The target is a thioredoxin family protein from Chloroflexota.

Target sequence: MDTVQVVQIVGAPVACADGVKDVWRDIAGMAQTQLQRRFGSRVRVEYFDLFDPDCPSLPSEARLPVVFVNGHLFSSGGKISIPAIRKHLEIGASPSALSTP

Starting nanobody, numbered sequentially along the chain: QVQLQESGGGLVEAGGSLRLSCLGSGLTVSRTPMGWFRQAPGKEREFVASIYPGDGTTNYADSVKGRFTISRDNAKNTVYLQMSSLKPEDTAVYYCAGIGPNGLVVWGQGTQVTVSS

Here is the predicted structure of the unmutated complex.
């Protein structure tokens, strides 16, 4: 069976002027929807709050949000880019033996 | 300058209690998730407890549920970890963590808790 690619997004809710917002969780939900439209069940998106018991270990001096793809650090800080994640997954999912060095 | 400073650690007999404190400077503990982690010698740092902004929702590692309570005092800008029914396996350096400017994960320097049998 084909290997499932796993995107892990680590964030936290943040207090804003209008109350507590959980923007990064919302973005992870959008990423799940969009990436599953492209890749079907071959991609799973997991969201972790920094303080969830199951949160993956973060690199030193990490800045939220942190994104891992297949267990490897993809980004730390800044905005979560669903298009960049999609492109990375497309490269990792390419089975072309003719293009591999 | 953003800092978290832990205090309240020490040597305690099994079954005893301690209260750890985490004082925030340069961040407001009520506006960011705050939590406690611990690291025993030769082991990875592990999650212990967290408290969230707003309604103050709390989460605990299974190993400490029912024994530890996280809380905060917004007026003192301080987060607490009340530890009860301590066991030798709770021996570790306890770290406070929070989120500073630009999403930076901030750690305190740690406070040692040693539980003797």
């Amino acid at each position: 069976m084909d290997t499932v690619q796993v995107v892990q997004i680590v964030g936290a809710p943040v207090a804003c002027a209008d109350g507590v917002k959980d923007v990064w969780r919302d973005i992870a939900g959008m990423a799940q929807t969009q990436l599953q439209r492209r890749f079907g069940s071959r991609v799973r998106v997991e969201y972790f709050d920094l303080f969830d018991p199951d949160c993956p270990s973060l690199p030193s001096e990490a800045r939220l949000p942190v994104v891992f793809v297949n267990g490897h650090l993809f980004s730390s800080g800044g905005k979560i880019s669903i298009p960049a994640i999609r492109k990375h997954l497309e490269i990792g999912a390419s089975p072309s033996a003719l293009s591999t060095p | 300058q953003v800092q978290l400073q832990e205090s309240g650690g020490g040597l305690v007999e099994a079954g005893g209690s301690l209260r750890l404190s985490c004082l925030g400077s340069g961040l407001t503990v009520s506006r960011t998730p705050m939590g406690w982690f611990r690291q025993a010698p030769g082991k990875e740092r592990e999650f212990v407890a967290s408290i969230y902004p707003g309604d103050g929702t709390t989460n605990y590692a299974d190993s400490v549920k029912g024994r530890f309570t996280i809380s905060r005092d917004n007026a003192k800008n301080t987060v607490y970890l009340q530890m009860s029914s301590l066991k030798p396996e709770d021996t570790a350096v306890y770290y406070c963590a929070g989120i500073g400017p630009n999403g930076l994960v901030v750690w305190g320097q740690g406070t040692q808790v040693t539980v003797s049998s």

Every structure and binding outcome described here is computed, not measured.

Problem: Categorise the predicted effect of the CDR3 substitution N102D: affinity-enhancing, affinity-reducing or affinity-neutral.

Solution: Affinity-neutral in the prediction. The nanobody's N102 makes a backbone hydrogen bond to target R63, whereas aspartate only grazes R63 and L64. The negative charge forms no salt bridge with the arginine, and the lost bond appears to cost little. The starting design remains the parent, the best design so far, on which the next step builds.

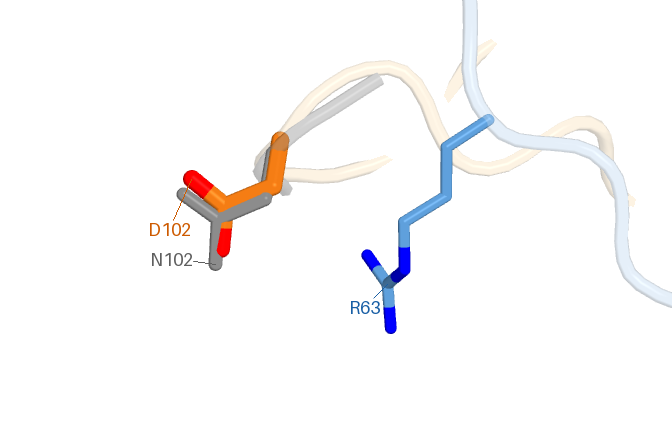
N102D beside target R63, with the old side chain in gray, the new one in orange and target residues in blue. Here and below, any dashes link polar atoms that lie close in one sampled model; the text counts only contacts that most of the models share.

Problem: Is N102Y+V105A, in CDR3, tolerated without loss of predicted affinity?

Solution: No, predicted affinity is lost, and the pair is dropped. Tyrosine gives up the bond from N102 to target R63. Alanine keeps the backbone hydrogen bond to target A62 but loses valine's contacts with L50 and L64. Reduced hydrophobic packing is a plausible cause, although this step cannot separate the two substitutions.

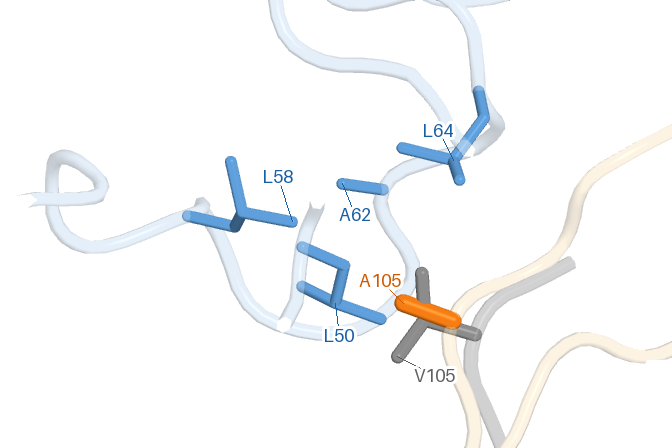
V105A with target L50, L58, A62 and L64.

Problem: Does I99P, in CDR3, weaken predicted binding?

Solution: No, modelled binding looks unaffected. Isoleucine rests against target L50 and L64, and proline retains only L64. The nanobody's P101 also loses its backbone hydrogen bond to target R63. Neither contact seems indispensable, but with nothing gained the parent keeps I99.

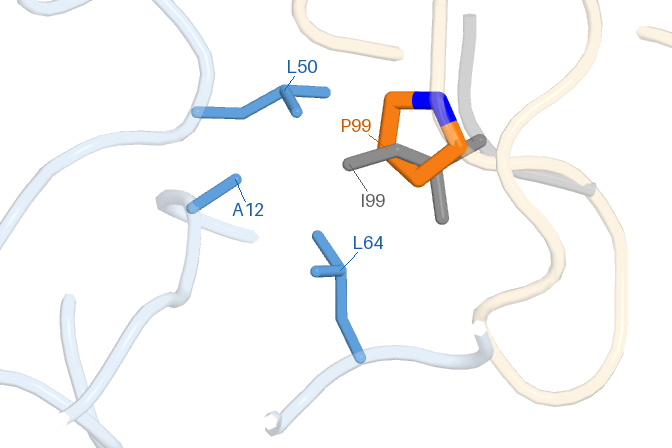
I99P with target A12, L50 and L64.

Problem: Is P33E, in CDR1, predicted to be affinity-enhancing, affinity-reducing or affinity-neutral?

Solution: Affinity-enhancing, by prediction, and E33 is carried forward. Proline touches target A12, P13 and F51. Glutamate keeps the last two and places its charge near target D49, which would normally be unfavorable. Elsewhere, the nanobody's P53 gains contact with target P13, while its Y52 loses both packing and a hydrogen bond with D49. The neighboring residues may settle into a better fit, but the contacts do not clearly explain the gain.

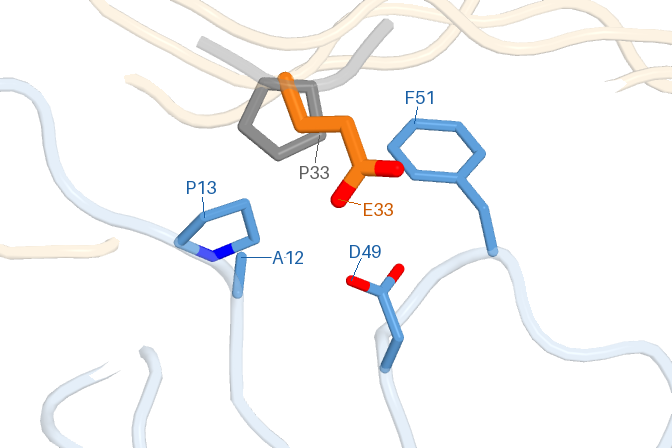
P33E with target A12, P13, D49 and F51.

Problem: Is N102D tolerated without loss of predicted affinity now that the parent carries E33?

Solution: Yes, with predicted affinity unchanged. In this parent N102 only brushes target R63 and L64, and aspartate does the same, so there is little to lose or gain. N102 stays.

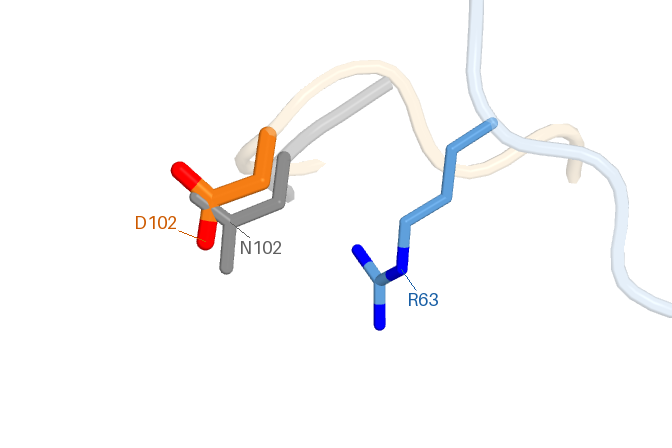
N102D in the E33 background, beside target R63.

Problem: Does L104Y, in CDR3, weaken predicted binding?

Solution: Yes, the model shows a large loss, and L104 is retained. Leucine lies against target E61 and R63, residues that offer nonpolar stems as well as charged tips. Tyrosine keeps only R63, and the backbone bond from the nanobody's P101 to R63 disappears. That bond also vanishes harmlessly with I99P, so a poor fit of the bulky ring is the likelier cause.

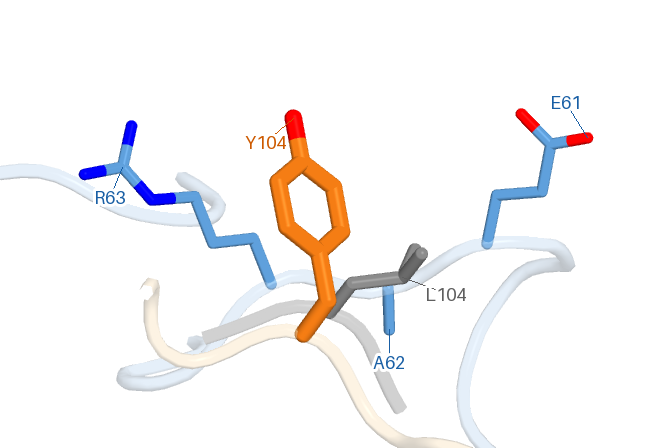
L104Y with target E61, A62 and R63.

Problem: Categorise the predicted effect on affinity of I99T+L104K, both in CDR3: enhancing, reducing or neutral.

Solution: Affinity-reducing in the model, so neither is kept. The small, polar threonine makes only marginal contact with target L50 and L64, where isoleucine packs properly. Lysine stays against target R63 and turns leucine's contact with E61 into a salt bridge, while the nanobody's P101 loses its bond to R63. The new ion pair apparently fails to offset the losses, though neither substitution can be blamed alone.

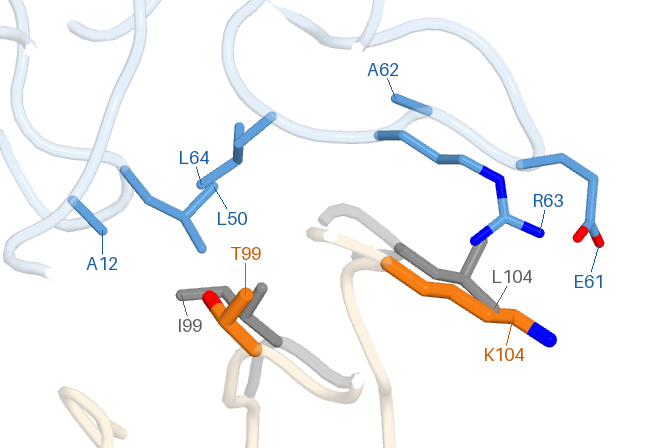
I99T+L104K with target A12, L50, E61, A62, R63 and L64.

Problem: Is E33Y, in CDR1, tolerated without loss of predicted affinity?

Solution: No, predicted affinity falls sharply, and E33 stays. Tyrosine keeps glutamate's contacts with target P13 and F51, adds A12, and replaces the like-charge pairing with packing and a hydrogen bond to D49. The nanobody's I99 also reaches A12. However, its P53 loses target P13 and its P101 loses the bond to R63. The large ring may improve its own contacts while displacing the surrounding loops.

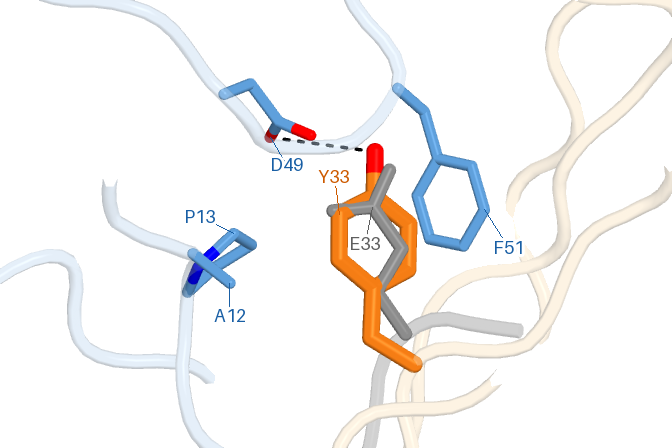
E33Y with target A12, P13, D49 and F51.

Problem: Does Y52W, in CDR2, weaken predicted binding?

Solution: No, it strengthens predicted binding, and W52 joins the parent. Both aromatic residues sit against target P13, so no new partner accounts for the gain. Proline rings stack well on aromatic faces, and the broader indole may simply cover this one better.

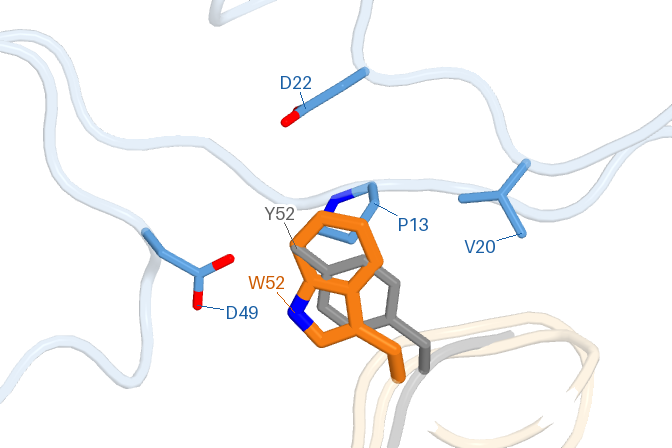
Y52W with target P13, V20, D22 and D49.

Problem: Does the prediction class G103F, in CDR3, as affinity-enhancing, affinity-reducing or affinity-neutral?

Solution: Affinity-enhancing, as modelled, and F103 is carried forward. Glycine offers only a backbone hydrogen bond to target L64. Phenylalanine preserves it and nestles against V14, W24 and L64. The gain probably comes from covering a hydrophobic patch that glycine, with no side chain, cannot reach.

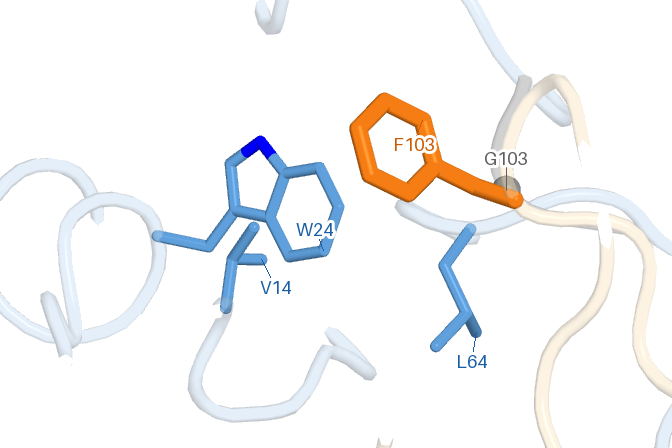
G103F with target V14, W24 and L64.

Problem: Is N102E, in CDR3, tolerated without loss of predicted affinity?

Solution: Yes, computed affinity holds steady. In the current parent N102 again makes its backbone hydrogen bond to target R63. Glutamate keeps this and adds a salt bridge to the same arginine. Such pairs often yield little when they compete with water, which may be the case here. The parent is unchanged.

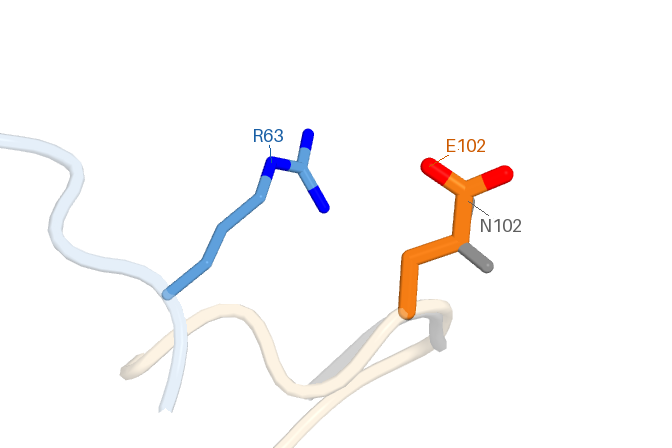
N102E beside target R63.

Problem: Does V105Y, in CDR3, weaken predicted binding?

Solution: Yes, in the model it does, so V105 stays. Valine fits among target L50, A62 and L64. Tyrosine retains L50 and the backbone bond to A62 and reaches L58, but no longer packs against A62 or L64. Both replacements tried here lose L64, suggesting that the site suits a medium-sized, branched side chain.

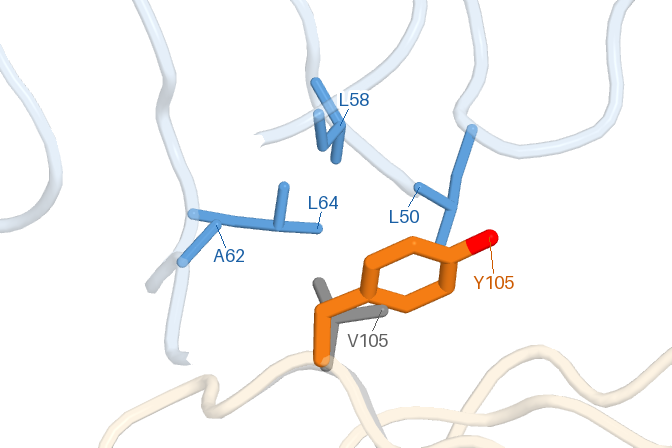
V105Y with target L50, L58, A62 and L64.

Problem: Categorise the predicted effect of E33K, in CDR1: affinity-enhancing, affinity-reducing or affinity-neutral.

Solution: Affinity-reducing, by prediction, and E33 is retained. Lysine keeps the contacts with target P13 and F51 and replaces glutamate's like-charge pairing with a salt bridge to D49. That looks favorable, so the contacts do not explain the result. As with tyrosine, bonding to D49 from this position accompanies a poorer design.

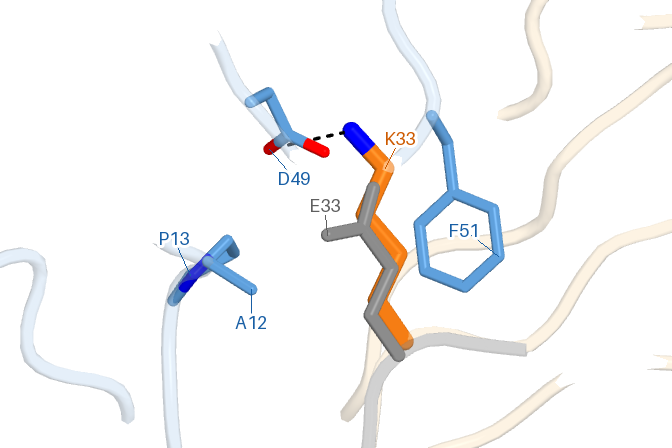
E33K with target A12, P13, D49 and F51.

Problem: Is M34F, in CDR1, tolerated without loss of predicted affinity?

Solution: Yes, with no real change in predicted affinity. Methionine and phenylalanine both make only glancing contact with target F51. This position usually points into the nanobody's core, which may be why the interface is indifferent. M34 stays.

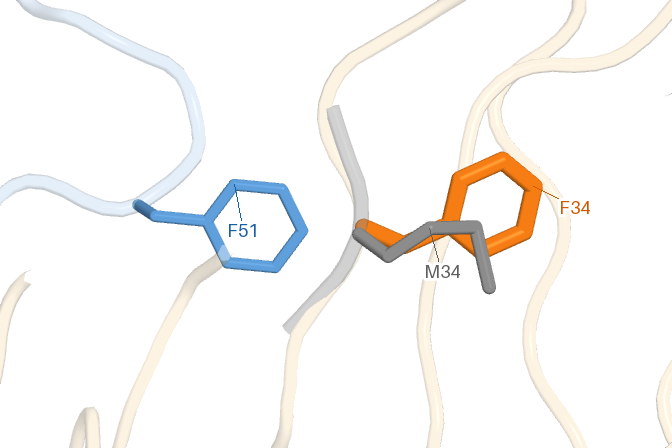
M34F near target F51.

Problem: Does N102Q, in CDR3, weaken predicted binding?

Solution: No, modelled binding is about the same. Glutamine keeps asparagine's backbone hydrogen bond to target R63 and adds another hydrogen bond to it. As with glutamate, the extra polar contact seems to be worth little, and the parent keeps N102.

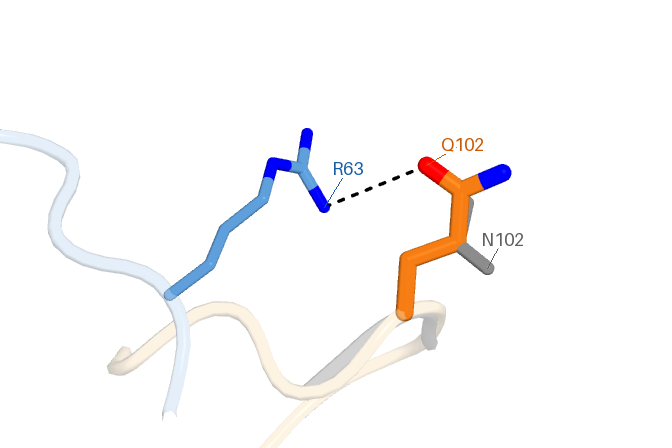
N102Q beside target R63.

Problem: Is R31L+A97L, spanning CDR1 and CDR3, predicted to enhance affinity, reduce it or leave it unchanged?

Solution: It enhances predicted affinity, and both substitutions enter the parent. R31 scarcely meets target A15, whereas L31 forms a backbone hydrogen bond with it. A97 touches only target F51, and the longer leucine reaches L50 as well. Closer backbone pairing and fuller hydrophobic packing could each help, but neither substitution is tested alone.

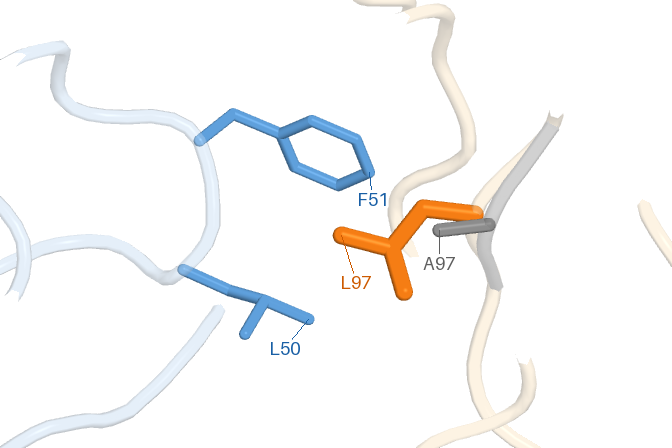
A97L with target L50 and F51.

Problem: Is L104I, in CDR3, tolerated without loss of predicted affinity?

Solution: Yes, predicted affinity is essentially unchanged. Isoleucine lies against target E61 and R63 just as leucine does, consistent with a site that accepts aliphatic side chains of this size. L104 is retained.

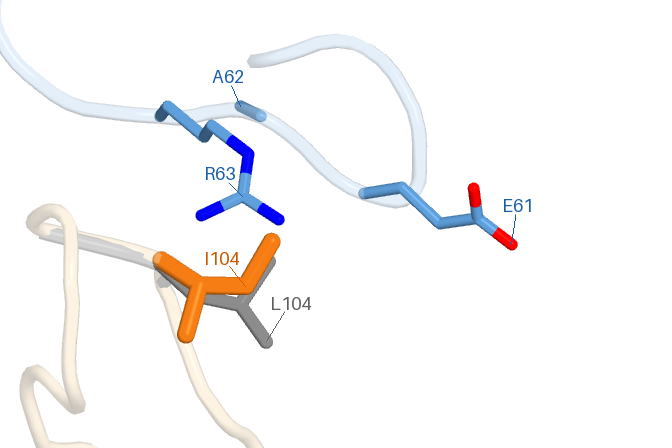
L104I with target E61, A62 and R63.

The best design overall carries R31L+P33E+Y52W+A97L+G103F. It is predicted to bind far better than the starting nanobody, with a confidently modelled interface.

Final sequence: QVQLQESGGGLVEAGGSLRLSCLGSGLTVSLTEMGWFRQAPGKEREFVASIWPGDGTTNYADSVKGRFTISRDNAKNTVYLQMSSLKPEDTAVYYCLGIGPNFLVVWGQGTQVTVSS

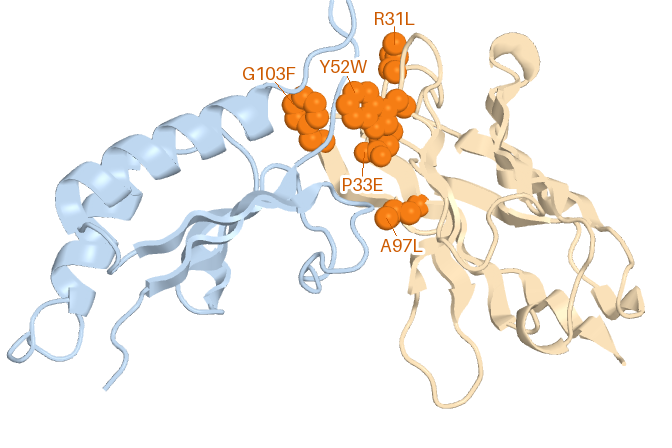
The final complex, with the target in pale blue, the nanobody in pale orange and side chains that differ from the start as orange spheres.

The predictions favor a binder that covers this target's largely loop-borne hydrophobic surface while pairing with its backbone. Target F51 is surrounded by the nanobody's E33, F37, F47, S50 and L97, and target L50 meets the aliphatic L97, I99 and V105. In CDR3, the models favor phenylalanine at 103 against target V14, W24 and L64, leucine or isoleucine at 104, and valine at 105. Backbone hydrogen bonds join nanobody positions 103, 105 and 31 to target L64, A62 and A15, respectively.

Over target P13, the predictions prefer tryptophan at nanobody position 52. Glutamate is the best residue tried at 33, despite the nearby target D49. Leucines at 31 and 97 are supported as a pair. Position 102 accepts several polar side chains, 34 accepts phenylalanine and 99 accepts proline, all without benefit.

The predictions argue against tyrosine at 33, 104 or 105 and lysine at 33, and less directly against alanine at 105 or threonine at 99. None of the steps that add a salt bridge to target D49, E61 or R63 improves the design, so well-fitted nonpolar contact looks more promising here than charge pairing.